# Tuning a nanobody against a response regulator

The target is a two-component system response regulator from Chloroflexota, possibly a single domain of it.

Target sequence: MAERLKTILCIDDEPGILDLIELILKREGFNFVGVQGGRGGIAAVREVRPDLVLLDLMMPDVNGWEIYWQMKADVATENIPVIIVTVRAGSMDRVMAQQIAKVDDYVIKPFIPGELVRCIHEVLEQGRTQ

Starting nanobody, numbered sequentially along the chain: QVQLVESGGGLVQAGGSLRLSCAASGSISSPNVMGWYRQAPGKQRELVAAIYGETVTKYADSVKGRFTISRDNAKNTVYLQMNSLKPGDTAVYYCNLIQFYPRGLEGYWGQGTQVTVSS

Co-folded model of the target and the binder:
Amino acid sequence: MAERLKTILCIDDEPGILDLIELILKREGFNFVGVQGGRGGIAAVREVRPDLVLLDLMMPDVNGWEIYWQMKADVATENIPVIIVTVRAGSMDRVMAQQIAKVDDYVIKPFIPGELVRCIHEVLEQGRTQ
Amino acid sequence: QVQLVESGGGLVQAGGSLRLSCAASGSISSPNVMGWYRQAPGKQRELVAAIYGETVTKYADSVKGRFTISRDNAKNTVYLQMNSLKPGDTAVYYCNLIQFYPRGLEGYWGQGTQVTVSS
């Protein structure tokens, strides 16, 4: 059997969060790519073509929702599932996530490692398309 | 501050058409998301259509193929062309603008415009 490891790309401005997620996901058998900060985020997604993106909303250079919408505006990246991982839970963030964007999942920091891993598996197994 | 003013609502027979407009004024940054929501009596407010920038659109399943969202960024105005209207489309329609800031999102709502579709 030929098995390819799934690649998870995480965009977050906090290097400690990137390091923690890297440790969690590599232990679970994922390839991991960390992107510190939002400015290079969409370029990294296009270059890496990950199986799933973990996306922080609160970054000093770019609001994470802008990266989300840039992904959906490009046919090369529009079908890549996105899980939001953030401390932010404002009312308009919930409207955006639930009603407009309908993101694949939304995880609040601080997170339980098992919860994050479970969410990733569920989203990948749903086989989301267009 | 941002202010949103809707217009174009009214009474129309089933199968008819209406075009809603929403003009935004104030401190508007780009890019942003504008959209239309509706609320029928006794129901929750629901998304009808949204547009990011000038080209990325989202639609509720119940309106796909019948409604078209567009915008004129020079006038800060979003439009909703509603064709093949059904009695179930009867609702107050609200314009929404969402702006991006490093600390999150700021959302603004219009006062609403009534659309009534008679059978």

All structures and changes in binding described here come from computation, not from experiment.

## CDR3 and the target surface it faces

The first variant carries I98V in the binder's CDR3, where I98 rests against target M92 and M96. Predicted binding is essentially unchanged, so the starting design remains the current lead. V98 touches both methionines as well, which suggests that the extra carbon of isoleucine adds little in this pose.

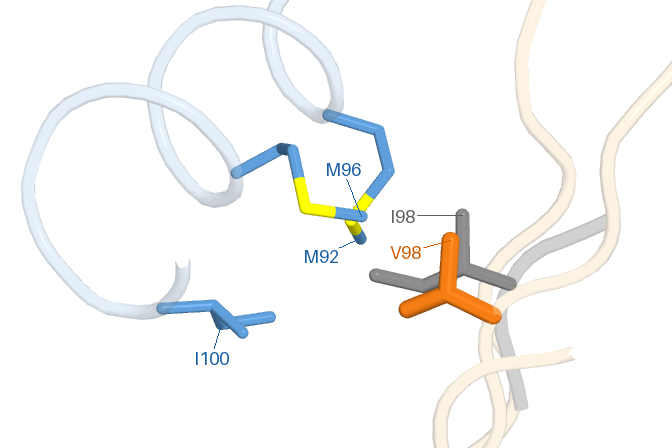
Binder mutation I98V, with the old side chain in gray, the new one in orange, and target M92, M96 and I100 in blue. Each close-up shows one of several predicted models, with close polar atoms joined by dashes; the text follows the consensus of the predictions, so the two can differ.

R103L replaces a CDR3 arginine whose backbone forms a hydrogen bond with target R88. The mutation is expected neither to help nor to hurt, and it is not kept. L103 preserves the bond, as a main-chain interaction often allows, and adds a contact with target M58 that apparently brings no net gain.

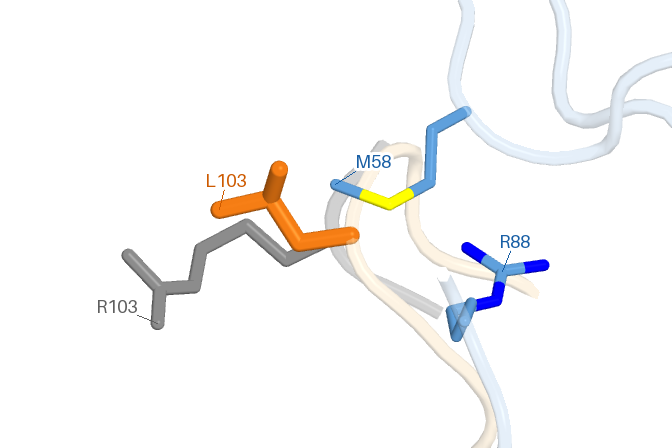
Binder mutation R103L beside target M58 and R88.

F100D puts an aspartate in place of a CDR3 phenylalanine that lies against target N63, W65, E66 and W69. This variant is predicted to bind far worse than the current lead. It has no reliable pose from which to read new contacts. A likely cause is the loss of a large nonpolar ring beside two tryptophans, perhaps compounded by a negative charge near target E66.

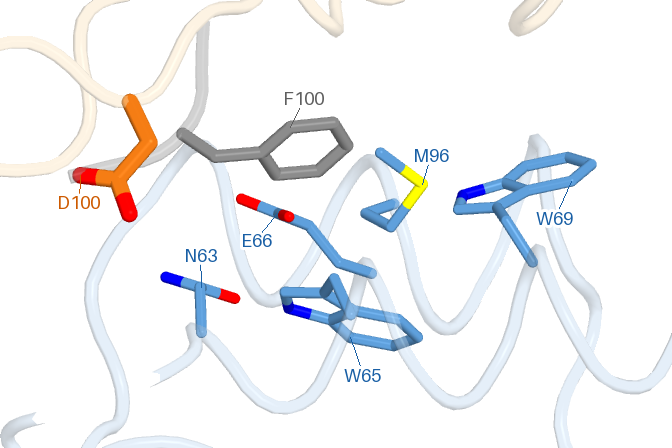
Binder mutation F100D, overlaid on the earlier design's pose, with target N63, W65, E66, W69 and M96.

R103W brings a bulky aromatic side chain to the position where arginine makes its backbone bond to target R88. The mutation is expected to enhance affinity, and the variant becomes the current lead. W103 only grazes target R88 and D93, but the nanobody as a whole shifts. Binder P31 in CDR1 gains contacts with target W65, E66 and W69, while binder V56 and K58 leave target W69 and binder I98 leaves target M92. The benefit probably comes from this new seating more than from any direct grip by the tryptophan.

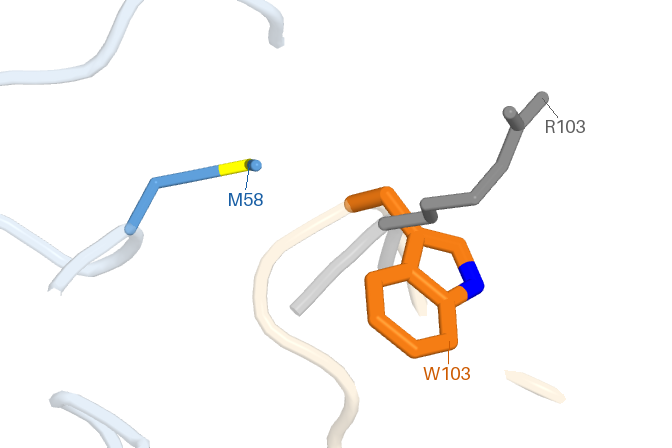
Binder mutation R103W near target M58, with the old binder overlaid on the new pose.

I98V is now made in the W103 background, where binder I98 touches target M96 and I100. The variant ranks better and takes over as the current lead, carrying both mutations. V98 has the same partners, so the contacts alone do not explain the gain. A smaller branched side chain may fit the shifted interface more comfortably. Because this same mutation is neutral in the starting design, the comparison shows why a substitution can be worth repeating after the pose changes.

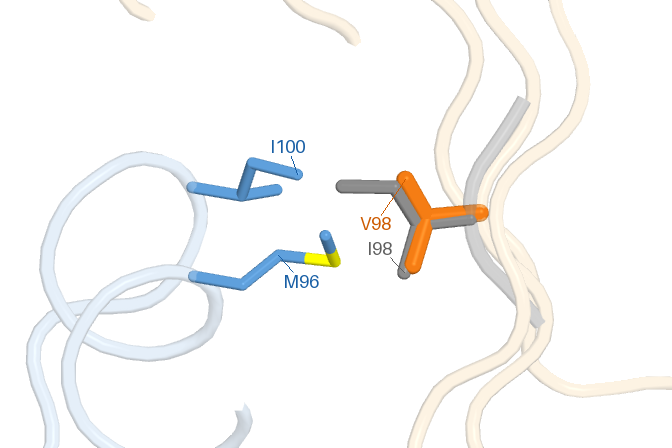
Binder mutation I98V beside target M96 and I100.

P102H alters a CDR3 proline that nestles against target L57, M58 and N63, all loop residues. The predicted effect is strongly negative, and proline stays. H102 still reaches target L57 and M58 but loses N63. Proline restricts the backbone and offers a compact nonpolar ring, and the larger, more polar histidine probably reproduces neither property.

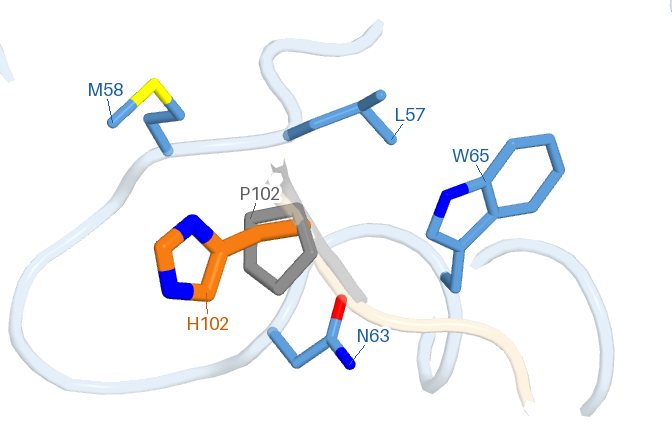
Binder mutation P102H with target L57, M58, N63 and W65.

## CDR2 beside target W69

Y52S changes a CDR2 tyrosine that leans on W69, a helical residue of the target. The variant is predicted to bind worse and is set aside. S52 remains in contact with the tryptophan, but a small polar side chain presumably covers much less of it than an aromatic ring does. A contact can persist while its quality declines.

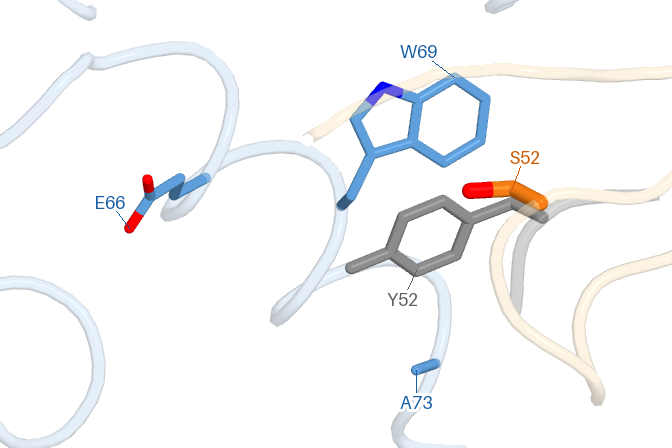
Binder mutation Y52S with target E66, W69 and A73.

## CDR3 around target N63 and W65

Y101L replaces a CDR3 tyrosine whose backbone is hydrogen-bonded to target W65. Leucine is expected to reduce affinity sharply, so the current lead is unchanged. The variant cannot be placed on the target with confidence. A backbone bond does not by itself explain a need for tyrosine, although the ring may help hold the loop in the shape that presents this bond.

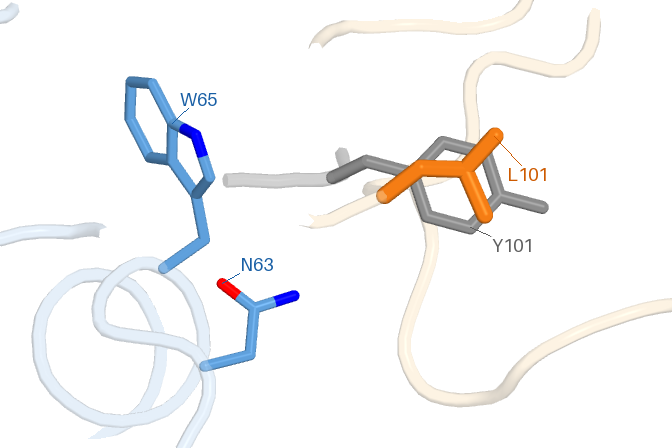
Binder mutation Y101L, overlaid on the earlier design's pose, with target N63 and W65.

F100L alters the neighboring residue. In the current lead, binder F100 makes a backbone hydrogen bond to target N63 and sits against target W65, W69 and I100. The variant ranks far worse and is dropped. No dependable pose emerges, even though leucine is hydrophobic and uncharged. The site therefore seems to ask for more than nonpolar character, probably the size and flat face of an aromatic ring.

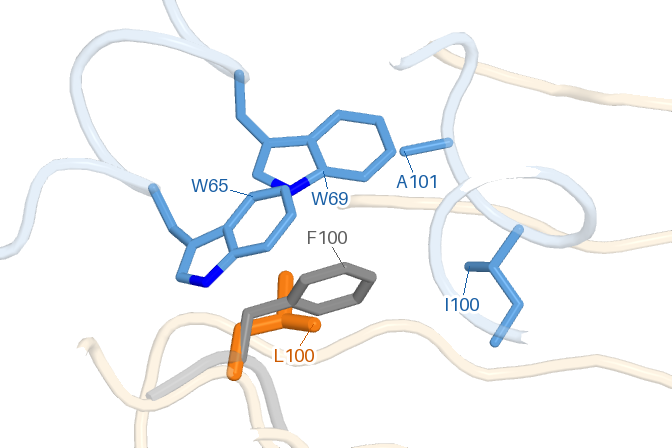
Binder mutation F100L among target W65, W69, I100 and A101.

Y101N places a small amide at the position that bonds through its backbone to target W65. This is expected to hurt binding severely, and tyrosine is retained. The binding geometry again becomes uncertain. Since a polar and a nonpolar replacement fare alike, the loss of the tyrosine side chain is the likelier cause than the character of either substitute.

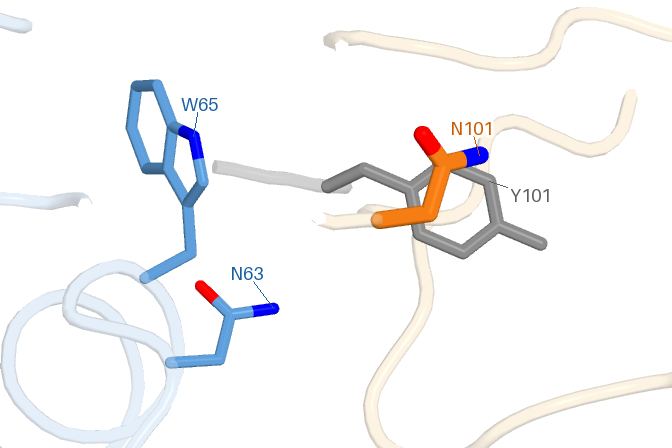
Binder mutation Y101N, overlaid on the earlier design's pose, beside target N63 and W65.

P102V exchanges the proline lying against target L57, M58 and N63 for a nonpolar residue of similar size. The variant ranks worse than the current lead and is not adopted. V102 keeps all three partners, which may be why it costs less than histidine. The remaining penalty plausibly reflects the loss of proline's hold on the backbone.

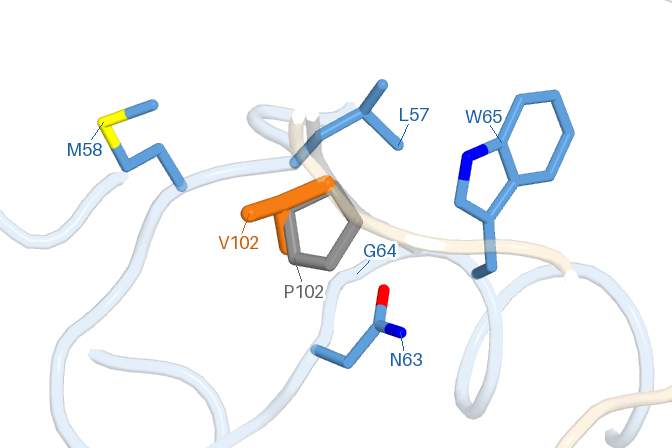
Binder mutation P102V with target L57, M58, N63, G64 and W65.

F100V substitutes a short, branched side chain for the ring that meets target W65, W69 and I100. A large drop in affinity is predicted, and phenylalanine stays. The model yields no trustworthy arrangement of the complex. Valine is smaller still than leucine and probably leaves much of the space beside the tryptophans unfilled.

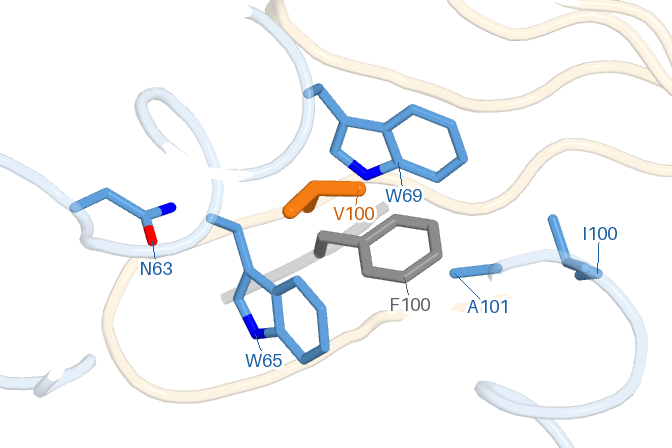
Binder mutation F100V, overlaid on the earlier design's pose, with target N63, W65, W69, I100 and A101.

P102G removes the side chain that contacts target L57, M58 and N63. The variant is predicted to bind far worse and is discarded. Its position on the target is unresolved. Glycine gives up both nonpolar surface and backbone restraint, whereas valine keeps the surface, so the substitutions here together suggest that proline contributes through both fit and rigidity.

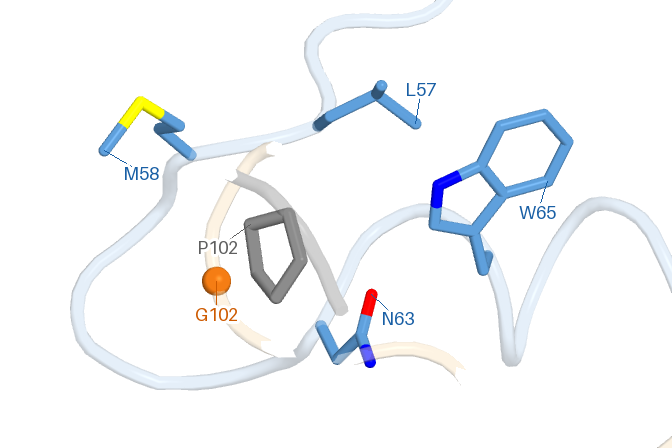
Binder mutation P102G, overlaid on the earlier design's pose, with target L57, M58, N63 and W65.

F100Q sets a flexible, neutral amide where phenylalanine touches target W65, W69 and I100. Its predicted effect is strongly negative, leaving the current lead in place. This variant also lacks a credible pose. Charged, polar and aliphatic replacements all rank far below phenylalanine, and the simplest shared explanation is the missing aromatic ring.

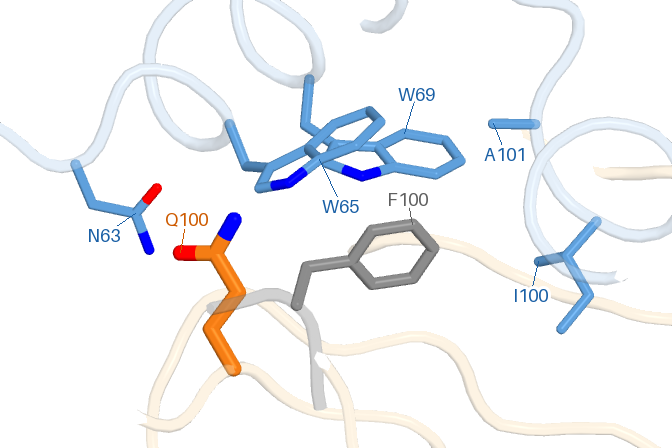
Binder mutation F100Q, overlaid on the earlier design's pose, among target N63, W65, W69, I100 and A101.

## Polar residues of CDR2 and CDR1

K58N changes a CDR2 lysine that donates a hydrogen bond to the backbone of target Q99. The variant is predicted to bind better and becomes the current lead, adding K58N to R103W and I98V. N58 also bonds to the backbone of target Q99, so the gain does not come from a new partner. The shorter asparagine may give up less freedom in forming the bond, and removing a positive charge near target K102 may also help.

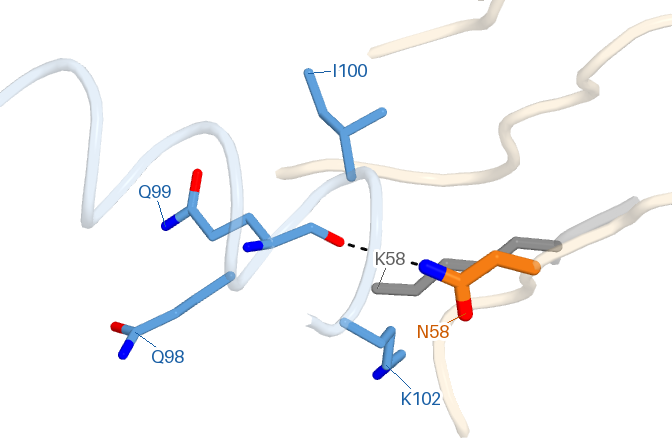
Binder mutation K58N with target Q98, Q99, I100 and K102.

S30Q lengthens a CDR1 serine that only brushes target E66. The mutation is expected to reduce affinity greatly and is not carried forward. Q30 finds no consistent partner, and the nanobody moves. Binder V33 gains a contact with target M96, framework residue L47 of the binder meets target Q99, and binder N58 bonds to the backbone of target I100. Meanwhile binder P31 loses target W65, E66 and W69. These are the contacts that appear with R103W, and their loss probably outweighs the additions. A residue with little contact of its own can thus matter through the placement of its neighbor.

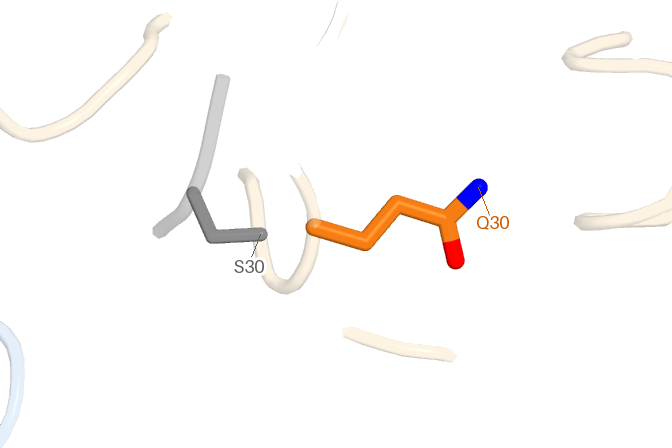
Binder mutation S30Q, with no target residue near enough to be drawn.

## The whole interface

The best design overall combines K58N, I98V and R103W. It is predicted to bind far better than the starting nanobody, and its interface is modelled with moderate confidence.

Final sequence: QVQLVESGGGLVQAGGSLRLSCAASGSISSPNVMGWYRQAPGKQRELVAAIYGETVTNYADSVKGRFTISRDNAKNTVYLQMNSLKPGDTAVYYCNLVQFYPWGLEGYWGQGTQVTVSS

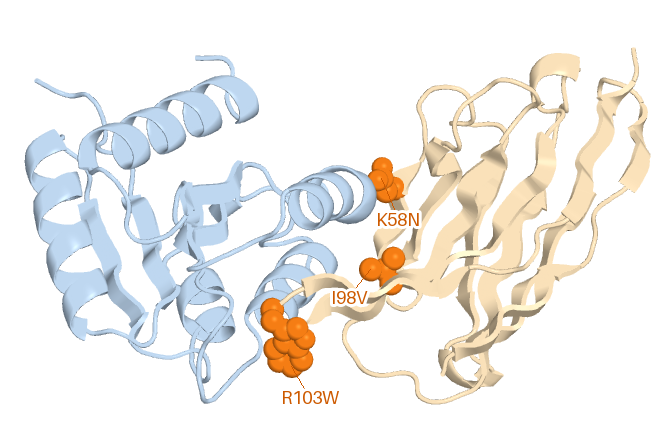
The final complex, with the target in pale blue, the binder in pale orange, and the side chains that differ from the start as orange spheres.

The predictions favor a binder that covers target W65 and W69 with rings. Binder F100 lies against both tryptophans and target A101, while its backbone bonds to target N63. Next to it, tyrosine is preferred at binder position 101, whose backbone bonds to target W65, and proline at 102, against target L57, M58 and N63. From the other loops, binder P31 meets target W65, E66 and W69, and the aromatic Y52 of the binder is favored over serine beside W69.

Aliphatic side chains surround this center in the model. Binder V33 touches target W69 and I100, binder V56 touches target K72 and A73, and binder L105 touches target W65, M96 and A97, although no variant tests these positions. Tryptophan is favored at binder position 103, apparently for the pose it brings about. In that pose, valine ranks above isoleucine at 98, against target M96 and I100, and asparagine ranks above lysine at 58, where it bonds to the backbone of target Q99.

The predictions argue against smaller, nonaromatic residues at binder positions 52, 100 and 101, against replacing proline at 102, and against glutamine at 30. They favor keeping the F100–Y101–P102 segment intact and P31 seated on the target's tryptophans, with refinements made at the positions around them.